Scientist: A lone phenylalanine sits on a loop in the largely helical binding site of our target, the plasmid stabilization system protein from Phaeobacter.

The target sequence is: MAYIRKETQKCLRVDYRITPVAVEDAIHAYLDEDELARLIATLVRDPTVGRKTDEDYHHVAGDLTLRYRIHQASPDLMMVYVLRIHRRQPAPRFGGRMAQGARVVRDLALDVVKSRIAALLKEGN

The starting minibinder, 65 residues long, is: MSREDIDEAALQMFLIYFRVVKEFGEAAATSGEDPLDVLRRAAARAERLLAENERETRRRVAARQ

Computed backbone of the complex, before any changes:
């Protein structure tokens, strides 16, 4: 059984990309690195885990919903494009006084990230 | 700059944000400093790291040309 997996694994690789809009969504949602890693691992293990609506898939994990699209880039490579990330009630992971500081940091980061992404897109054109 | 380059740059911005938030939380928890001063240092560090990320992205793009 174990050595049969070697042949099936060679037939399909799954990789991922996260769009700039989804990065902004992640920051807005207070998504941390461990949460992101777990979500990506789920999609890479089974890209069809979500519910398909038209060309997009939606994966619900607790209070998070990921909207993504899959693309067969070559016979042996499937790409997962994370398009949007939504958290029902985004809140800082810190309590008390640190929560207010975390909100300020998140808001500053969103402003800076949006500005820098916009600049990169403008230079690309 | 390709879409892939922009996507990679954006992911690095998220990782920088996460690093700064973690450092802010640790500094605020262990410091007797005014929380506003801690926040100002975090913001300054984020700006430096994001500028460095932009320069590195431009270097990678230039190296392919």
């Amino acid at each position: 059984m174990a050595y049969i997996r070697k042949e099936t694994q060679k037939c399909l690789r799954v990789d991922y990309r996260i769009t700039p809009v989804a990065v902004e969504d992640a920051i807005h949602a207070y998504l941390d690195e461990d949460e992101l890693a777990r979500l990506i691992a789920t999609l890479v293990r089974d890209p069809t885990v979500g519910r398909k609506t038209d060309e997009d898939y939606h994966h619900v994990a607790g209070d998070l919903t990921l909207r993504y699209r899959i693309h067969q880039a070559s016979p042996d490579l499937m790409m997962v494009y994370v398009l949007r990330i939504h958290r029902r009630q985004p809140a800082p992971r810190f309590g008390g006084r640190m929560a207010q500081g975390a909100r300020v940091v998140r808001d500053l980061a969103l402003d800076v990230v949006k500005s820098r992404i916009a600049a990169l897109l403008k230079e690309g054109n | 700059m390709s879409r892939e380059d922009i996507d990679e740059a954006a992911l690095q911005m998220f990782l920088i944000y996460f690093r700064v938030v973690k450092e802010f939380g640790e500094a605020a928890a262990t410091s007797g400093e005014d929380p506003l001063d801690v926040l100002r240092r975090a913001a300054a560090r984020a700006e430096r790291l994001l500028a460095e990320n932009e320069r590195e992205t431009r270097r990678r793009v230039a190296a392919r040309q």

Colleague: All the structures and binding effects here are computed, so experiments might show something different. Each step alters the best binder so far, the template, and is compared with it.

Scientist: Take E to S at position 4, in the binder's first helix. The glutamate forms a salt bridge with target R17.

Colleague: The modelled interaction is about the same, so the template stays. Serine only grazes R17, which suggests this bridge is dispensable.

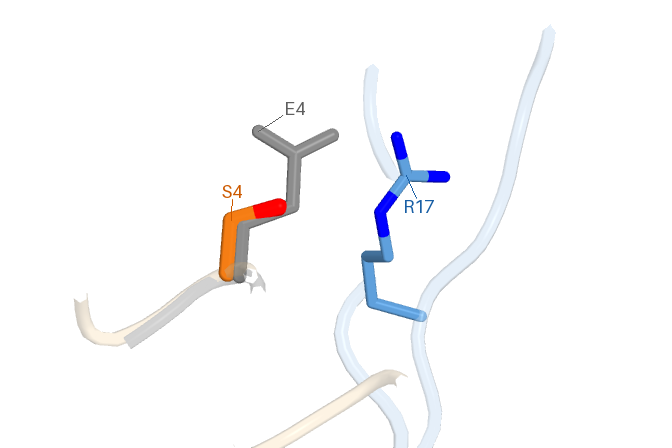
E to S at position 4 beside target R17, with the old side chain gray, the new one orange and target residues blue. Each close-up shows one of several predicted models, with close polar atoms joined by dashes; some don't hold up in repeat predictions, and the text doesn't count them.

Scientist: What about E to D at position 8, F to Y at position 24 and L to F at position 50 together? E8 has no steady partner, F24 rests on target G101, and L50, in the second helix, meets target V112 and R116.

Colleague: The modelled interaction gets stronger, and this becomes the template. D8 pairs with target R17, Y24 keeps G101, and F50 adds target V113. The ring may cover that hydrophobic patch better, but this step isolates no single substitution.

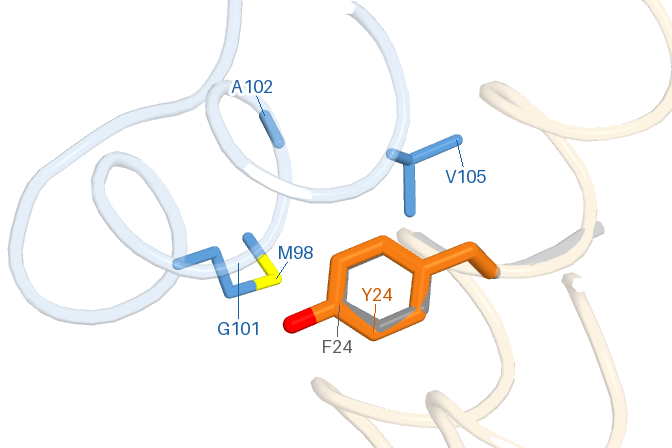
F to Y at position 24, with target M98, G101, A102 and V105.

Scientist: And G to F at position 25? That first-helix glycine just brushes target F94 and M98.

Colleague: That weakens the modelled interaction. The ring lies against target F94, M98 and A102, but binder A28 loses M98, so the bulk may displace existing packing.

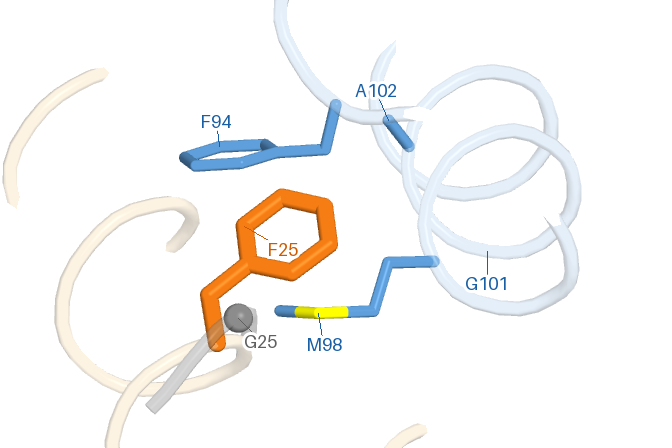
G to F at position 25, with target F94, M98, G101 and A102.

Scientist: Binder A10 nestles against target P20 and V23. What does A to E at position 10 do?

Colleague: The modelled interaction gets much weaker, with no reliable placement of the binder. A longer, charged side chain probably fits poorly in this nonpolar spot.

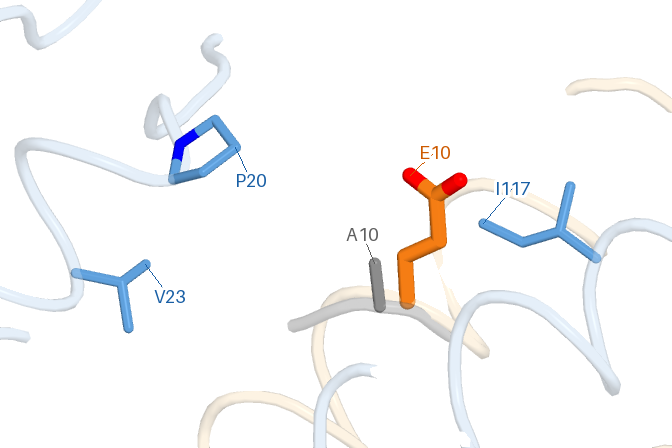
A to E at position 10, with target P20, V23 and I117.

Scientist: How about I to V at position 6, where isoleucine touches target L121?

Colleague: The modelled interaction hardly changes, and I6 stays. Valine still reaches L121, so a slightly smaller hydrophobic residue seems adequate.

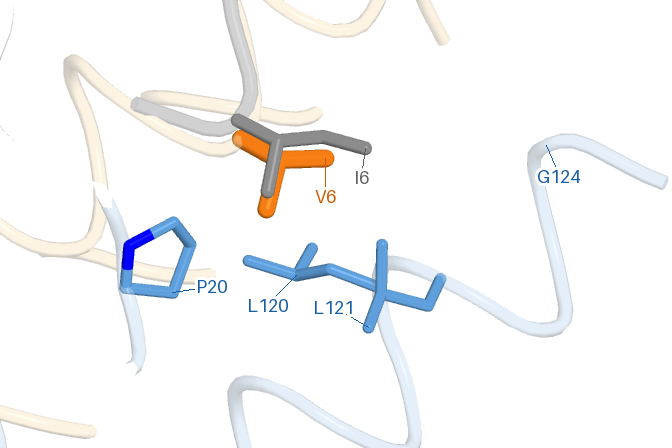
I to V at position 6, with target P20, L120, L121 and G124.

Scientist: Consider F to W at position 50. The phenylalanine covers target V112, V113 and R116.

Colleague: The modelled interaction becomes far weaker. No dependable bound arrangement emerges, but tryptophan may be too large for a space that accepts leucine and phenylalanine.

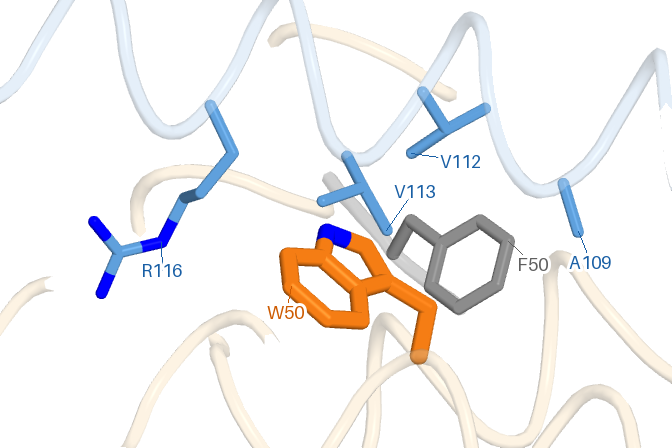
F to W at position 50, with target A109, V112, V113 and R116.

Scientist: What of E to I at position 47, a second-helix glutamate without a lasting target contact?

Colleague: It leaves the modelled interaction much weaker and the binder's placement uncertain. The contacts don't explain why.

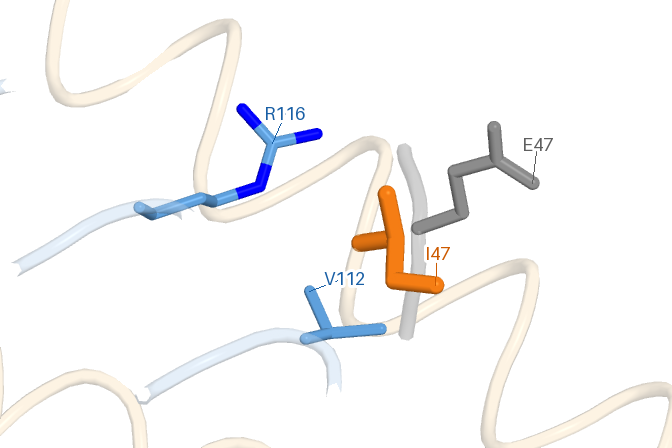
E to I at position 47, laid onto the template's pose near target V112 and R116.

Scientist: Binder V21 sits against target F94 and V105. What follows from V to W at position 21?

Colleague: A weaker modelled interaction. Tryptophan keeps both partners and adds target Y30, P92 and A102, but accommodating the ring may cost more than those contacts return.

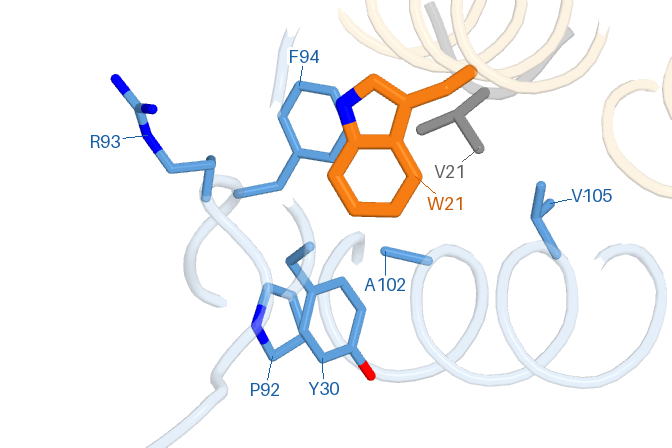
V to W at position 21, with target Y30, P92, F94, A102 and V105.

Scientist: And D to E at position 8? The aspartate has a salt bridge to target R17.

Colleague: The modelled interaction holds about level, so D8 stays. Glutamate loses the bridge, suggesting that the earlier gain comes from position 24, position 50 or both.

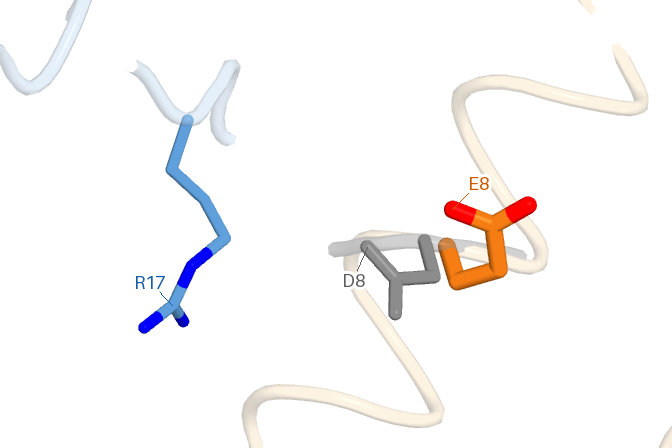
D to E at position 8, with target R17.

Scientist: Binder Y17, midway along the first helix, touches target I27, R106 and A109. What about Y to D at position 17?

Colleague: The modelled interaction weakens sharply, and the binder cannot be placed with confidence. Short, charged aspartate probably cannot replace the ring's broad packing surface.

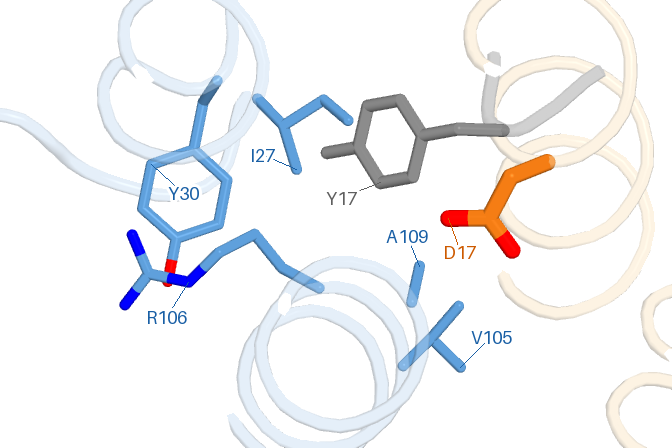
Y to D at position 17, laid onto the template's pose near target I27, Y30, V105, R106 and A109.

Scientist: And Y to M at position 17, starting from those same contacts?

Colleague: Again the modelled interaction is much weaker. Methionine keeps those partners and adds target V105, so the contacts alone don't account for it. The ring's flat shape or its hydroxyl may matter.

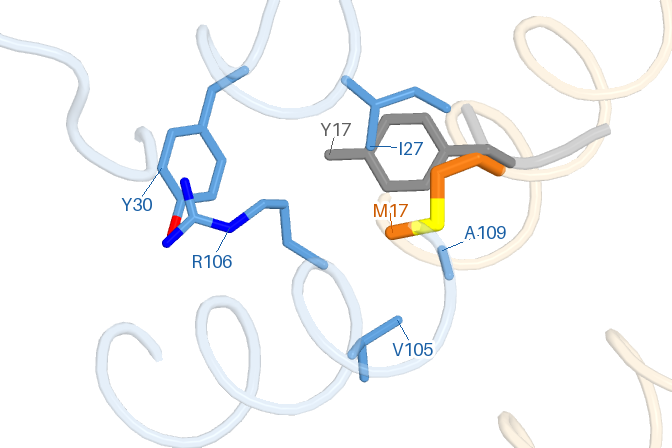
Y to M at position 17, with target I27, Y30, V105, R106 and A109.

Scientist: What does A to L at position 9 do? The alanine scarcely reaches target L120.

Colleague: The modelled interaction gets much stronger, and L9 joins the template. Leucine still only skims L120, while binder M13 trades target I117 for V112. These contacts offer no clear explanation, though the helix may settle a little differently.

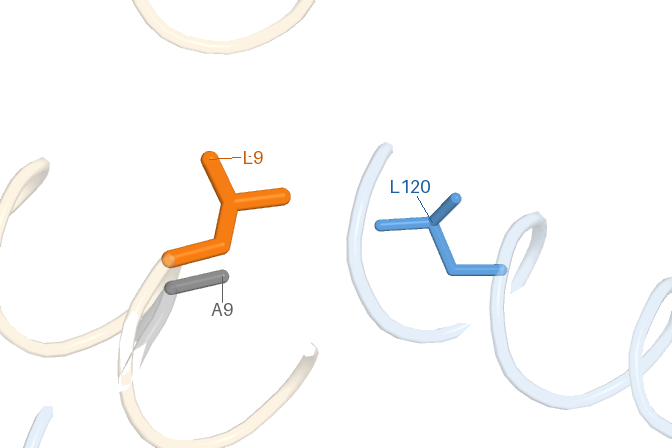
A to L at position 9, with target L120.

Scientist: Take M to N at position 13, where methionine now lies on target V112 and V113.

Colleague: The modelled interaction is far weaker, with no trustworthy pose. Asparagine is shorter and polar, probably a poor match for those valines.

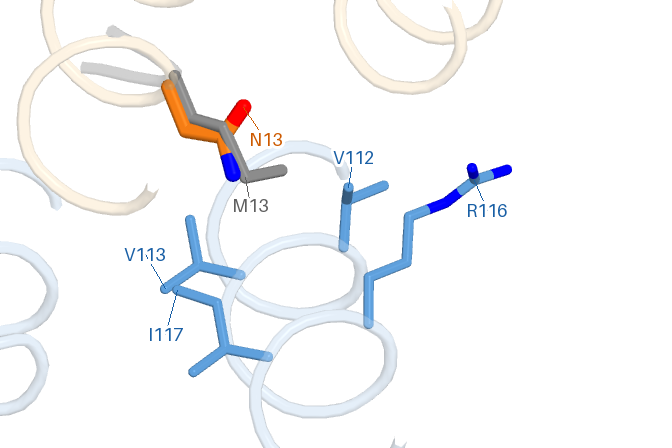
M to N at position 13, with target V112, V113, R116 and I117.

Scientist: How about Y to Q at position 17? In this template the tyrosine meets target I27, V105, R106 and A109.

Colleague: That greatly weakens the modelled interaction. Glutamine retains only I27 and A109. Together with aspartate and methionine, it points to a need for tyrosine's size and shape.

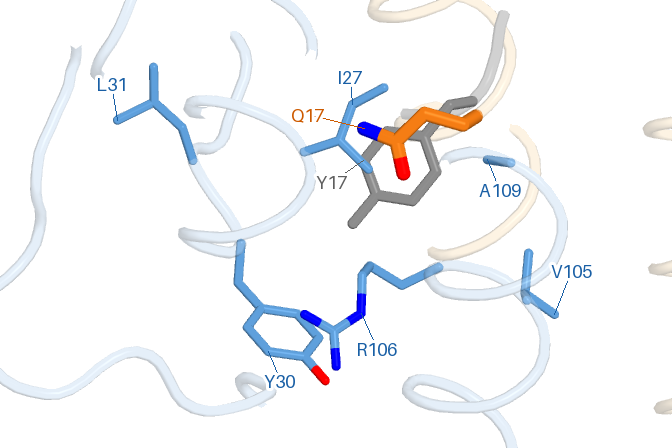
Y to Q at position 17, with target I27, Y30, L31, V105, R106 and A109.

Scientist: Now combine M to F at position 1, I to T at position 6 and L to K at position 15. On the target, the methionine touches L120, the isoleucine I117, L120 and L121, and the leucine E33.

Colleague: The modelled interaction gets much weaker. Phenylalanine keeps L120, threonine holds only I117, and lysine hardly meets E33 despite its opposite charge. Lost hydrophobic packing is plausible, but no one substitution can be blamed.

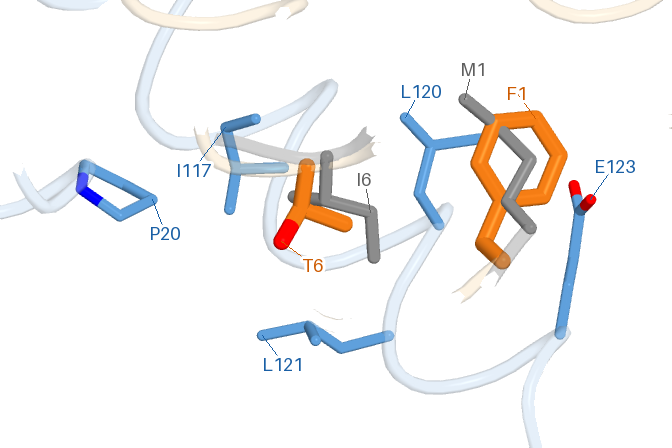
I to T at position 6 and M to F at position 1, with target P20, I117, L120, L121 and E123.

Scientist: What about L to G at position 39? This second-helix leucine rests against target G101 and V104.

Colleague: The modelled interaction becomes far stronger, and G39 enters the template. Glycine makes little contact itself, but binder Y24 now meets target F94 and hydrogen-bonds to the backbone of target M98 and G101. Removing the leucine may give that tyrosine room to settle in.

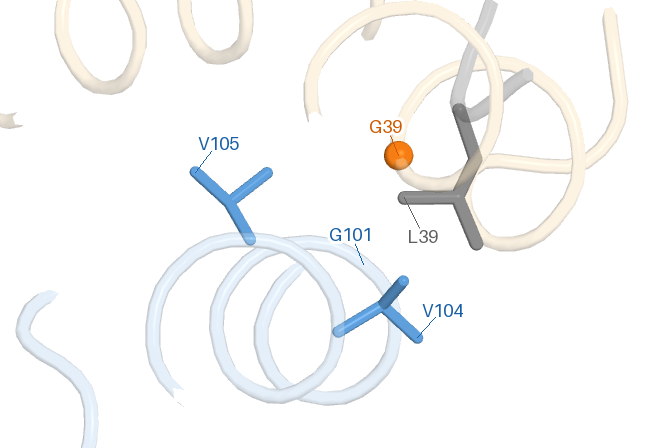
L to G at position 39, with target G101, V104 and V105.

Scientist: Binder D7 forms a salt bridge with R17, on a target strand. What does D to S at position 7 do?

Colleague: It makes the modelled interaction much weaker. Serine still touches R17, but the binder shifts: its M1 loses target L120, and its I6 loses target I117 and L120. With neither charge nor bulk, serine may be unable to anchor this end.

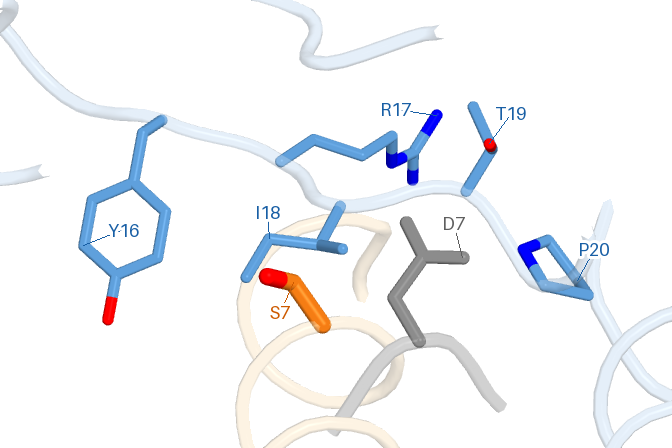
D to S at position 7, with target Y16, R17, I18, T19 and P20.

Scientist: Consider R to M at position 3, Y to D at position 17 and E to L at position 47. On the target, the arginine grazes L121, the tyrosine meets I27, V105, R106 and A109, and the glutamate now touches L108.

Colleague: The modelled interaction weakens greatly. Methionine sits against L121 and leucine keeps L108, but aspartate retains only A109. Losing the tyrosine could suffice, given its earlier effect alone, though the other substitutions may contribute.

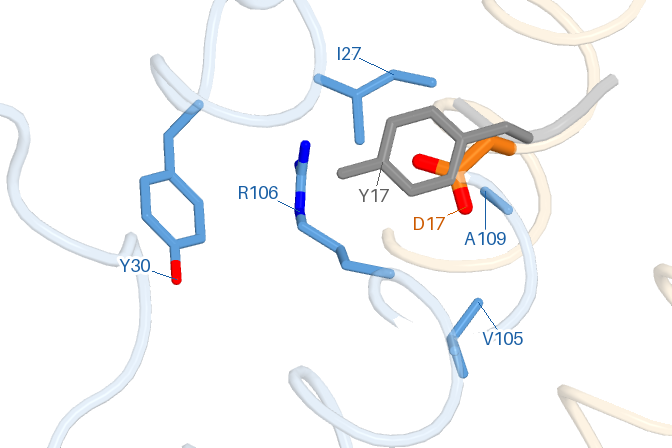
Y to D at position 17, with target I27, Y30, V105, R106 and A109.

Scientist: And D to Y at position 7, replacing the aspartate paired with target R17?

Colleague: The modelled interaction is essentially unchanged, so D7 stays. Tyrosine spreads over target R17, T19, P20 and Y81, and that packing may compensate for the salt bridge.

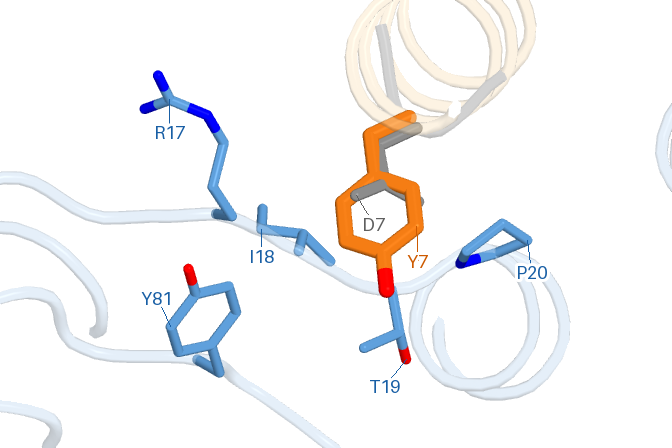
D to Y at position 7, with target R17, I18, T19, P20 and Y81.

Scientist: Which design comes out best overall?

Colleague: The template carrying D8, L9, Y24, G39 and F50, whose modelled interaction is far stronger than the starting design's.

Its sequence is: MSREDIDDLALQMFLIYFRVVKEYGEAAATSGEDPLDVGRRAAARAERLFAENERETRRRVAARQ

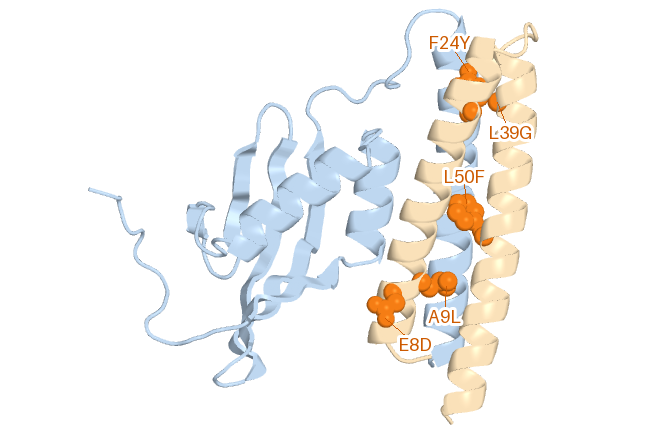
The final complex, with the target pale blue, the binder pale orange and side chains that differ from the start as orange spheres.

Scientist: So what does this target want from a binder?

Colleague: The predictions favor a closely fitted, mostly hydrophobic first helix: small A10 against target P20 and V23, nonpolar M13 against target V112 and V113, and aromatic Y17 between target I27 and A109. Position 6 accepts isoleucine or valine, and leucine is favored at 9 for unclear reasons. Position 7 seems to need either a salt bridge or broad packing near target R17.

On the second helix, they favor glycine at 39, apparently letting binder Y24 reach the target's backbone, and keeping E47 and F50. They disfavor charge at 10, a short polar residue at 13, loss of the ring at 17, large rings at 21 and 25, and tryptophan at 50.